The target was a hydrolase from Lentisphaeria, possibly a single domain of it: MKNFFKKKNANPITVDIPIRPLTIAIDFDGTCVEHKYPDIGKEMPGASQTLRSLALREHRLILWTCREDFPDNPEAQYLSEAIQWFKEREIPLAGINKVPVEFDFRGEVGGRKPVFDMVIDDTNFGGFPGWPTIHYTLTGMPLI

The starting binder was a 63-residue miniprotein: MRIRDKDELRHLLKMFKFFDPETGEELEVSDSDVEKIEDDEDYDYWLAYAKKDDQPIEIRVPR

Modelled complex:
């Protein structure tokens, strides 16, 4: 065979679509809820249902948000309000604006840039595909 | 997971890394064209090619 640097005609290597737990960054405003900052907007269709499905499959959901708590203003606890939104919907978070060290391949050294396998954010370069598409892509099942 | 067409799978290939199960070597398929091939009761199968050497990669997707 003259193309010995090319394996086009070789037997295929079989791989599975990865189903290993992923570390996933989840934006909040514009992604989980409509933009209404500092208030919490209406839930985006399918958001909480999808996030629960991902957590059930052991994905590590990291809240990755610009929201902050302002200690001098009890009315401006915007990060805590977002965290409460997830708690009320029974969506476990593995971290808040940080990836736990056990999921960072750099170990205790870590770094300023978090290690994510995936980012779900309405501002991603390719756009926001919507929660039904995300659910189907990551679980193989349609969103009900 | 159910993948309905080539565009969905091509999008998914950009999101994951794939590794040869015997050698552990990374299989770069993120820019590969894809083609659906025969399925069975449990899986859909898709054909892609590794960028390095055109090694055919059979991607198994649960039905």
């Amino acid at each position: 065979m003259k193309n010995f640097f090319k394996k086009k005609n070789a037997n295929p290597i079989t791989v599975d679509i990865p189903i290993r737990p992923l570390t996933i960054a989840i934006d909040f405003d514009g992604t989980c809820v409509e933009h209404k900052y500092p208030d919490i907007g209406k839930e985006m269709p399918g958001a909480s249902q999808t996030l629960r499905s991902l957590a059930l499959r052991e994905h590590r959901l990291i809240l990755w948000t610009c929201r902050e708590d302002f200690p001098d203003n009890p009315e401006a606890q915007y990060l805590s309000e977002a965290i409460q939104w997830f708690k009320e919907r029974e969506i476990p978070l593995a971290g808040i604006n940080k990836v736990p060290v056990e999921f960072d391949f750099r170990g205790e050294v870590g770094g300023r840039k978090p290690v994510f396998d995936m980012v779900i954010d309405d501002t991603n370069f390719g756009g926001f595909p919507g929660w039904p598409t995300i659910h189907y892509t990551l679980t193989g099942m349609p969103l009900i | 997971m159910r993948i309905r067409d080539k565009d969905e799978l091509r999008h998914l290939l950009k999101m994951f890394k794939f590794f040869d199960p015997e050698t552990g070597e990374e299989l770069e398929v993120s820019d590969s064209d894809v083609e659906k091939i025969e399925d069975d009761e449990d899986y859909d199968y898709w054909l892609a090619y590794a960028k390095k050497d055109d090694q055919p990669i059979e991607i198994r997707v649960p039905r």

The site examined on the target took in an extended stretch from Ala10 to Ile19, the strand around Val119, and helical residues between Asn124 and Leu138. The starting binder had no reliable placement on the target. All structures and effects on binding here were judged from computed models, not measured.

## Mutant 1

The edit was methionine in place of Asp53, and the predicted verdict was neutral for binding. Exchanging an acid for a hydrophobic side chain in this binder loop left the complex as undefined as before.

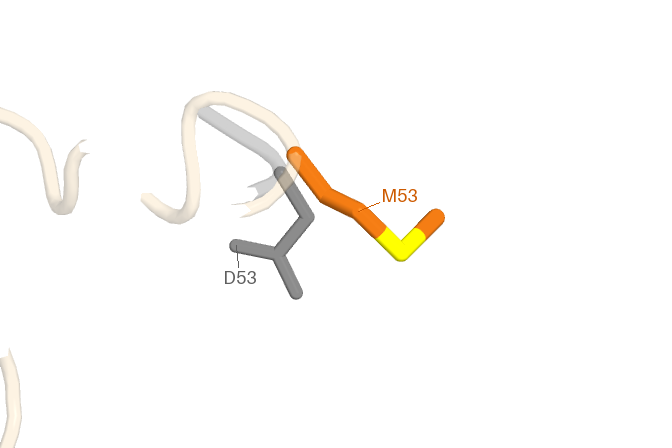
Methionine in place of Asp53, with no target residue near enough to draw; close-ups show old side chains in gray, new ones in orange and target residues in blue. Only one of the repeated predictions is pictured each time, with dashes for its possible hydrogen bonds; the text follows the consensus of the predictions, so the two can differ.

## Mutant 2

Introducing glycine in place of Lys52 gave no predicted shift in binding. The same loop lost a positive charge and presumably gained flexibility, but the binder still found no settled position.

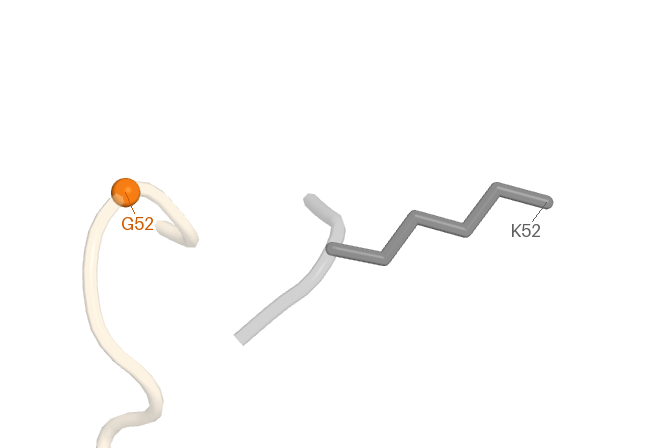
Glycine in place of Lys52, with no target residue near enough to draw.

## Mutant 3

With glycine in place of Ser32 and arginine in place of both Gln55 and Glu58, predicted affinity stayed about level. Position 32 lay in a loop and the others in the binder's third strand. Making that strand more positive yielded no dependable contacts.

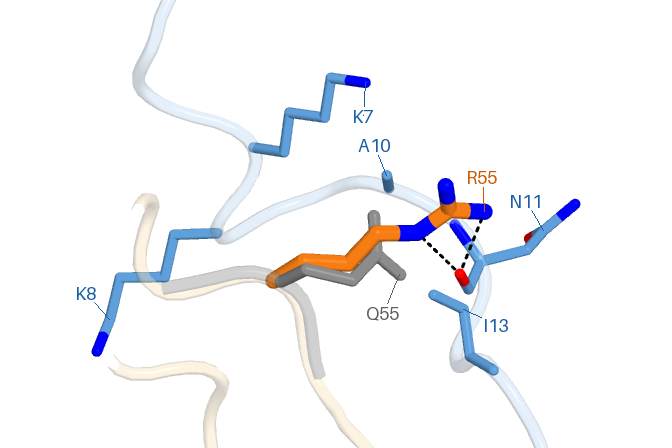
Arginine in place of Gln55, with target Lys7, Lys8, Ala10, Asn11 and Ile13.

## Mutant 4

Relative to the running best, lysine in place of Tyr49 and glutamate in place of Lys52 did not appreciably alter the modelled association. These charge changes, in the binder's second strand and the following loop, left its placement uncertain.

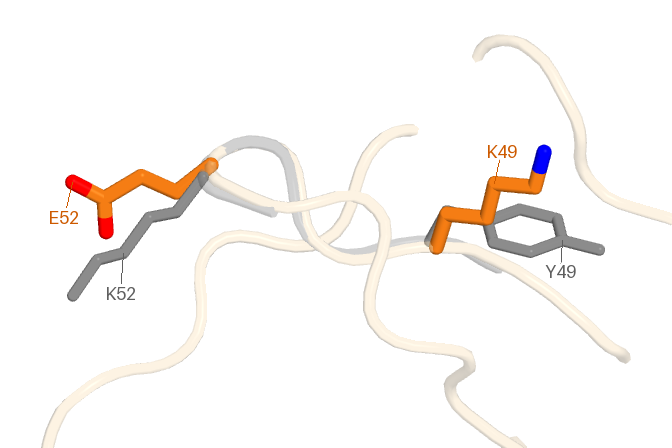
Lysine in place of Tyr49 and glutamate in place of Lys52, with no target residue near enough to draw.

## Mutant 5

According to the model, glutamate in place of Asp53 left binding essentially unaffected. The longer acid defined no interface either, so the starting design remained the running best.

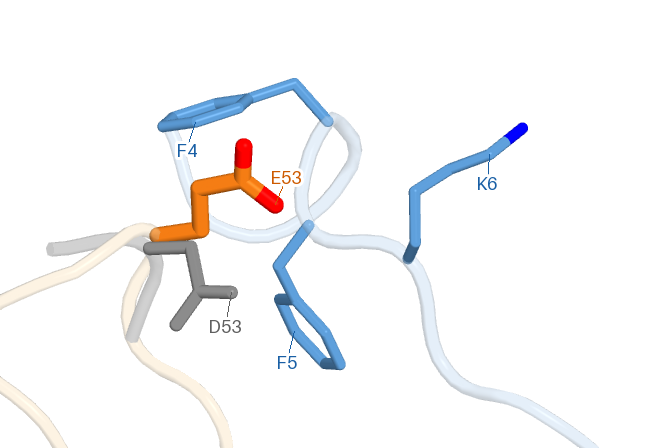
Glutamate in place of Asp53, with target Phe4, Phe5 and Lys6.

## Mutant 6

Glutamine in place of Glu8, leucine in place of Lys17 and isoleucine in place of Glu58 together made a tighter predicted binder, now with a defined position. Gln8, in the first helix, lay against target Tyr136. Leu17, in the following loop, packed against target Phe116, Asp117 and Val119 and made a backbone hydrogen bond with Asp117. Ile58 touched target Pro12 and paired its backbone with target Ile13 and Val15, as strands do in a sheet.

Removing three charges plausibly made these surfaces easier to bury, and isoleucine suits strands, but no edit could be credited individually. All three were carried into the new running best.

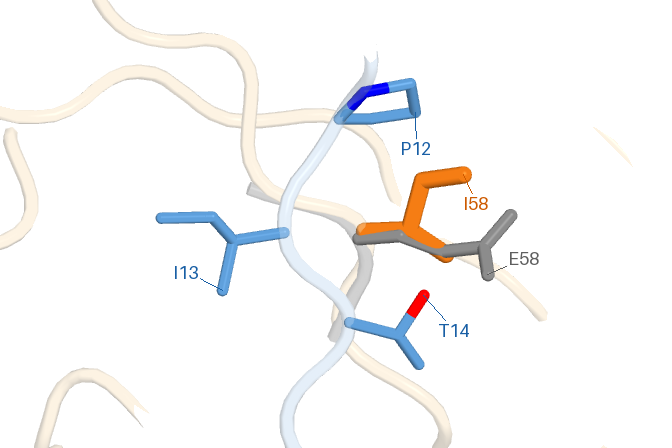
Isoleucine in place of Glu58, with target Pro12, Ile13 and Thr14.

## Mutant 7

The edit was isoleucine in place of Leu12, and the computed verdict was destabilizing for binding. Both side chains reached target Ile17 from the first helix. Binder Asp5 and Gln8 gained hydrogen bonds to target Tyr136 and Thr137, respectively, but binder Met1, His11 and Lys14 lost their packing against target Ile17, Thr133 and Gly126. Isoleucine branches next to the backbone and may have changed how the helix sat.

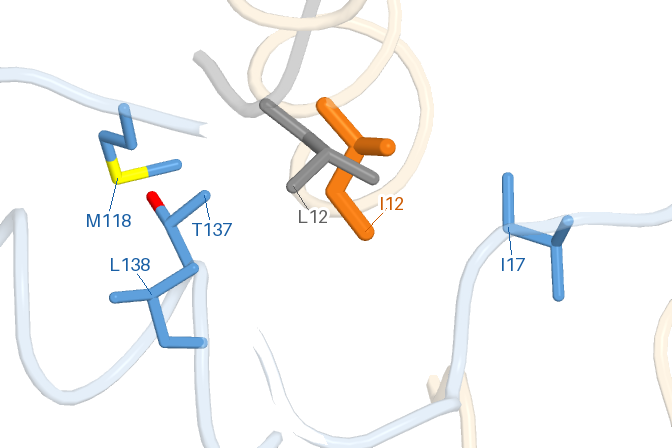
Isoleucine in place of Leu12, with target Ile17, Met118, Thr137 and Leu138.

## Mutant 8

Introducing asparagine in place of Phe18 brought a predicted decline in binding. The ring had reached from a binder loop to cover target Val15 and Ile17, and without it the binder had no reliable placement. A small polar amide was probably a poor cover for those hydrocarbon side chains.

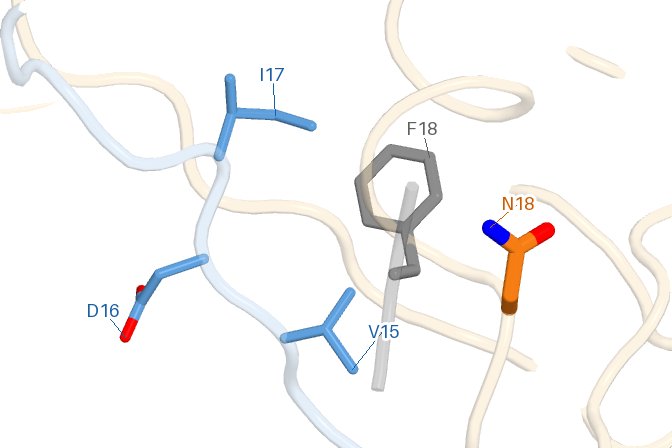
Asparagine in place of Phe18, with target Val15, Asp16 and Ile17.

## Mutant 9

With threonine in place of Leu12, lysine in place of Tyr49 and methionine in place of Pro56, predicted affinity slipped. The binder's position became uncertain. Leu12 had packed against target Ile17, while Tyr49 had only grazed target Phe4. Pro56, in the third strand, had rested on target Ala10 and Pro12 and made a backbone hydrogen bond with target Ile13. Positions 12 and 56 were the likelier causes, though the edits were not separated.

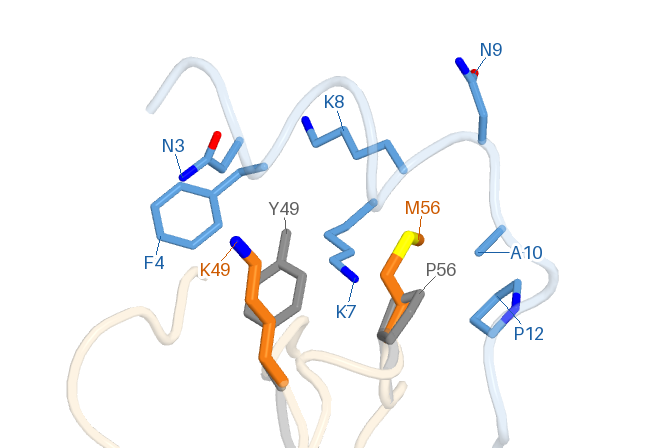
Methionine in place of Pro56 and lysine in place of Tyr49, with target residues including Phe4, Ala10 and Pro12.

## Mutant 10

Relative to the running best, histidine in place of Arg2 and proline in place of Leu17 weakened the modelled association. No well-defined complex remained. Arg2, in the opening loop, had touched target Gly140. Proline lacks a backbone NH and restricts the chain, so it may have upset the pairing of position 17 with target Asp117, but the histidine could also have contributed.

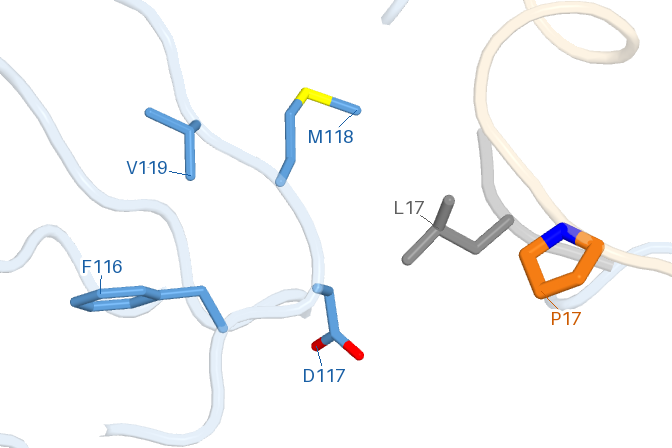
Proline in place of Leu17, with target Phe116, Asp117, Met118 and Val119.

## Mutant 11

According to the model, phenylalanine in place of Pro56 decreased binding. This edit alone unsettled the binder. Proline's compact, rigid ring may have fitted beside target Ala10 and Pro12 and held the strand in shape, which neither phenylalanine nor the earlier methionine would readily do.

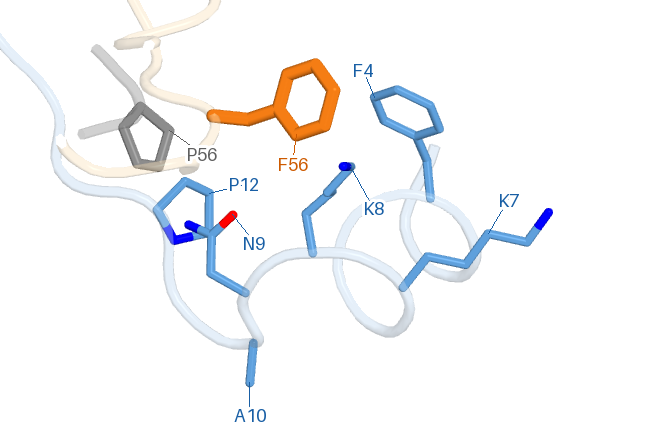
Phenylalanine in place of Pro56, with target residues including Asn9, Ala10 and Pro12.

## Mutant 12

Histidine in place of Phe16 and arginine in place of Leu17 made a looser predicted binder. Its placement was no longer clear. Phe16, in the loop after the helix, had contacted target Ile17, Pro18, Leu22, Asp117 and Met118. Both edits brought polarity to a largely hydrophobic patch, a plausible cost that could not be divided between them.

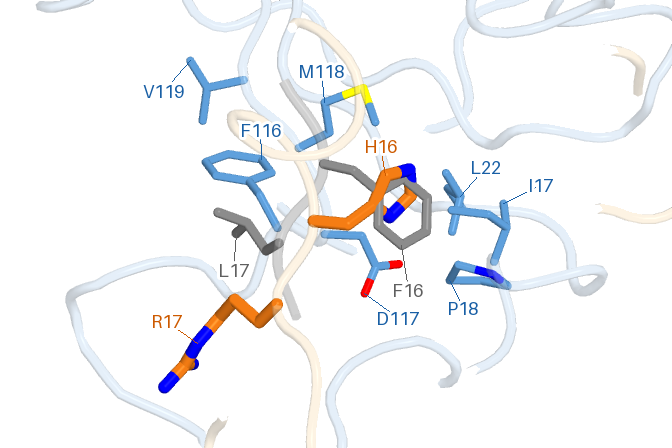
Histidine in place of Phe16 and arginine in place of Leu17, with target residues including Pro18, Leu22, Phe116 and Val119.

## Mutant 13

The edits were isoleucine in place of Leu12 and alanine in place of Gln55, and the predicted verdict was destabilizing for binding. Gln55 had hydrogen-bonded to the backbone of target Asn11 and packed against target Ile13. Ile12 alone had kept a defined complex, whereas this pair did not, suggesting that the glutamine helped steady it.

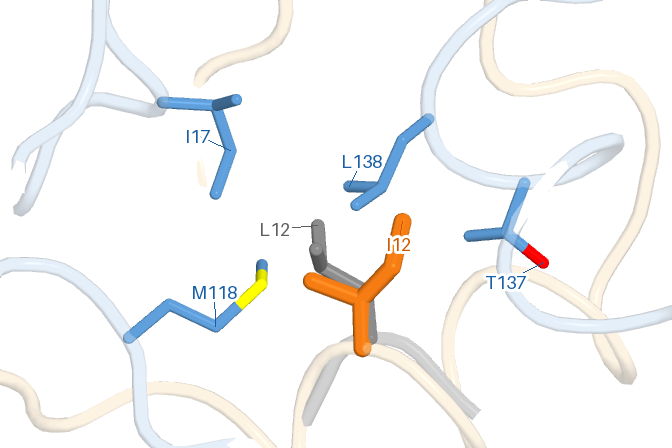
Isoleucine in place of Leu12, with target Ile17, Met118, Thr137 and Leu138.

## Mutant 14

Introducing leucine in place of Arg4, methionine in place of Asp20 and phenylalanine in place of Arg60 brought a large predicted decline in binding. The complex lost its definition. Among the loop residues, Arg4 had hydrogen-bonded to target Tyr136, and Asp20 had only brushed target Ile13. Arg60, in the third strand, had formed a salt bridge with target Asp16 and backbone bonds with target Val15 and Ile17. Hydrophobic side chains could not replace either arginine's polar interaction, which may explain the combined loss.

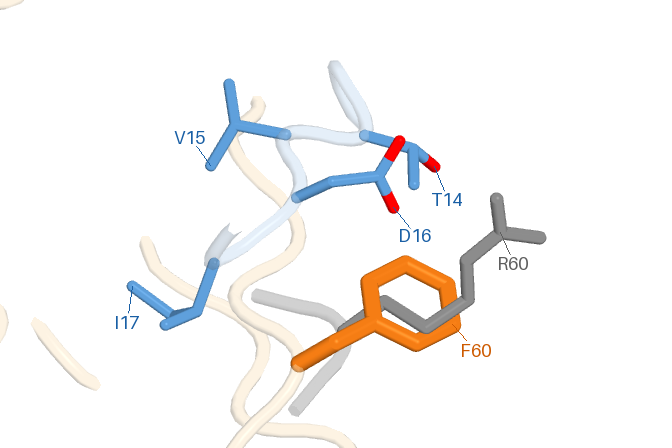
Phenylalanine in place of Arg60, with target Thr14, Val15, Asp16 and Ile17.

## Mutant 15

With valine in place of Met15 and tryptophan in place of Leu27, predicted affinity fell. The binder again lacked a stable position. Met15 had reached from the helix to target Met118 and Ile134, with a backbone bond to target Val119, and Leu27 had touched target Ile13 from a loop. Valine may have been too short, tryptophan too bulky, or both.

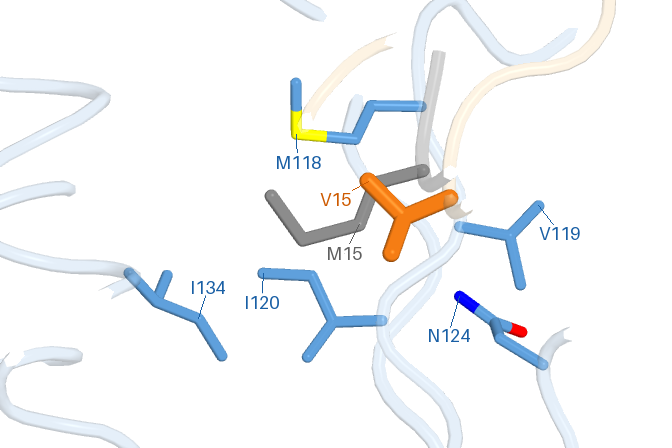
Valine in place of Met15, with target Met118, Val119, Ile120, Asn124 and Ile134.

## Mutant 16

Relative to the running best, isoleucine in place of Phe16 and glutamate in place of Gln55 greatly strengthened the modelled association. Both were carried forward.

Of the phenylalanine's contacts, Ile16 kept only target Pro18, and Glu55 held no lasting contact. Binder Pro56 lost target Ala10 and its backbone bond to target Ile13. However, binder Met15 gained target Ile120 and Phe125, and binder Lys14 moved from target Gly126 to Phe125. A smaller, still hydrophobic residue at 16 may have let the helix end settle more closely.

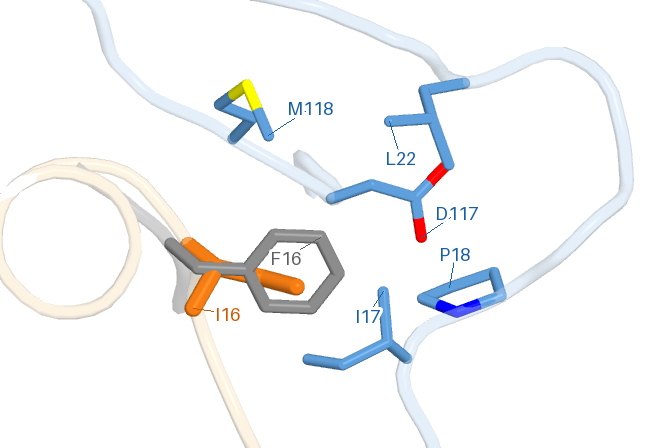
Isoleucine in place of Phe16, with target Ile17, Pro18, Leu22, Asp117 and Met118.

## Mutant 17

According to the model, glutamine in place of Glu55 increased binding. This reversion became the running best. Gln55 recovered its hydrogen bond to the backbone of target Asn11 and its packing against target Ile13, perhaps because an amide can donate a hydrogen bond where a carboxylate cannot. Binder Pro56 regained its lost contacts and binder Met1 made a backbone bond with target Leu138, although binder Ile58 let go of target Thr14. With Gln55 restored, the preceding gain could be assigned to Ile16.

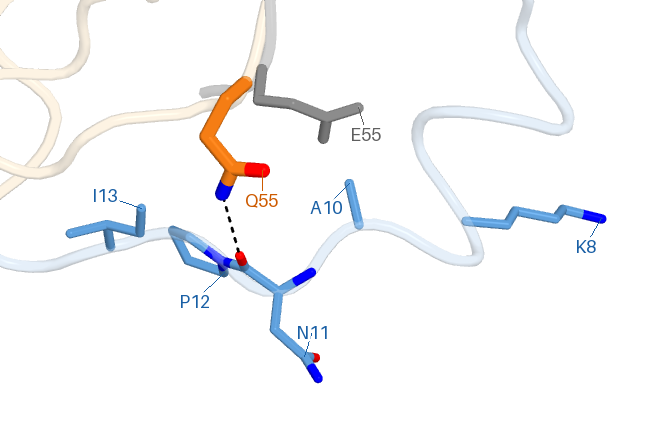
Glutamine in place of Glu55, with target Lys8, Ala10, Asn11, Pro12 and Ile13.

## Mutant 18

Phenylalanine in place of Gln55 made a looser predicted binder than the running best. The ring lay against target Asn11, Pro12 and Ile13, and binder His11, Ile58 and Arg60 added packing against target Thr137, Thr14 and Asp16, respectively. Yet the hydrogen bond to target Asn11 disappeared, as did binder Met1's backbone bond with target Leu138. The extra packing apparently did not compensate.

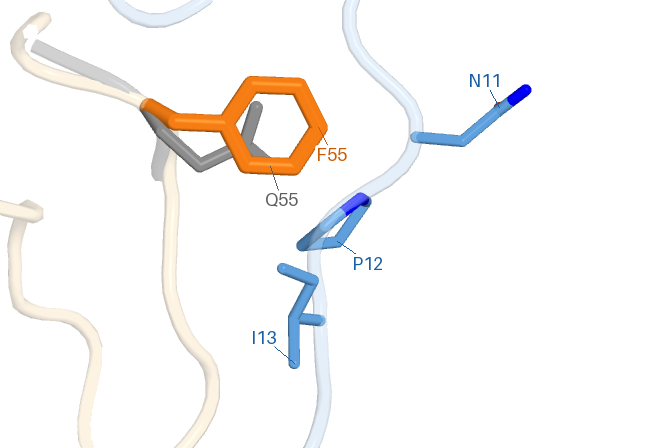
Phenylalanine in place of Gln55, with target Asn11, Pro12 and Ile13.

## The overall best design

Mutant 17 was the best design, with a confidently modelled interface and far better predicted binding than the start. It retained the new Gln8, Ile16, Leu17 and Ile58.

Its sequence was: MRIRDKDQLRHLLKMILFFDPETGEELEVSDSDVEKIEDDEDYDYWLAYAKKDDQPIIIRVPR

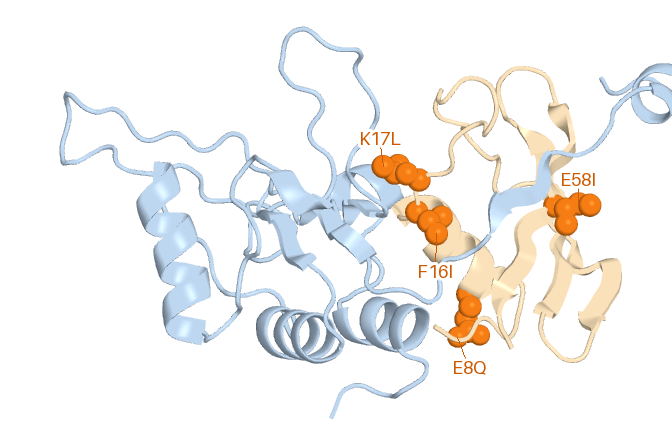
The final complex, with the target pale blue, the binder pale orange and side chains that differ from the start as orange spheres.

## What the predictions favored

The predictions favored a binder strand paired with target Ile13 to Ile17. It carried an amide at 55 for the backbone of target Asn11, a compact proline at 56, isoleucine at 58, and arginine at 60 opposite target Asp16.

They also favored hydrophobic side chains on the helix and following loop: Leu12 against target Ile17, a long Met15 reaching target Met118, Ile120, Phe125, Ile134 and Leu138, isoleucine rather than phenylalanine at 16, Leu17 beside target Phe116 and Val119, and Phe18 over target Val15 and Ile17. Binder Arg4 and Gln8 met target Tyr136. Support for positions 4, 8, 15, 17, 58 and 60 came only from contacts and combined edits.

The clearest things to avoid, by prediction, were isoleucine at 12, asparagine at 18, glutamate or phenylalanine at 55, and phenylalanine at 56. Combined edits also cautioned against polar residues at 16 and 17, proline at 17, and hydrophobic replacements for Arg4 and Arg60.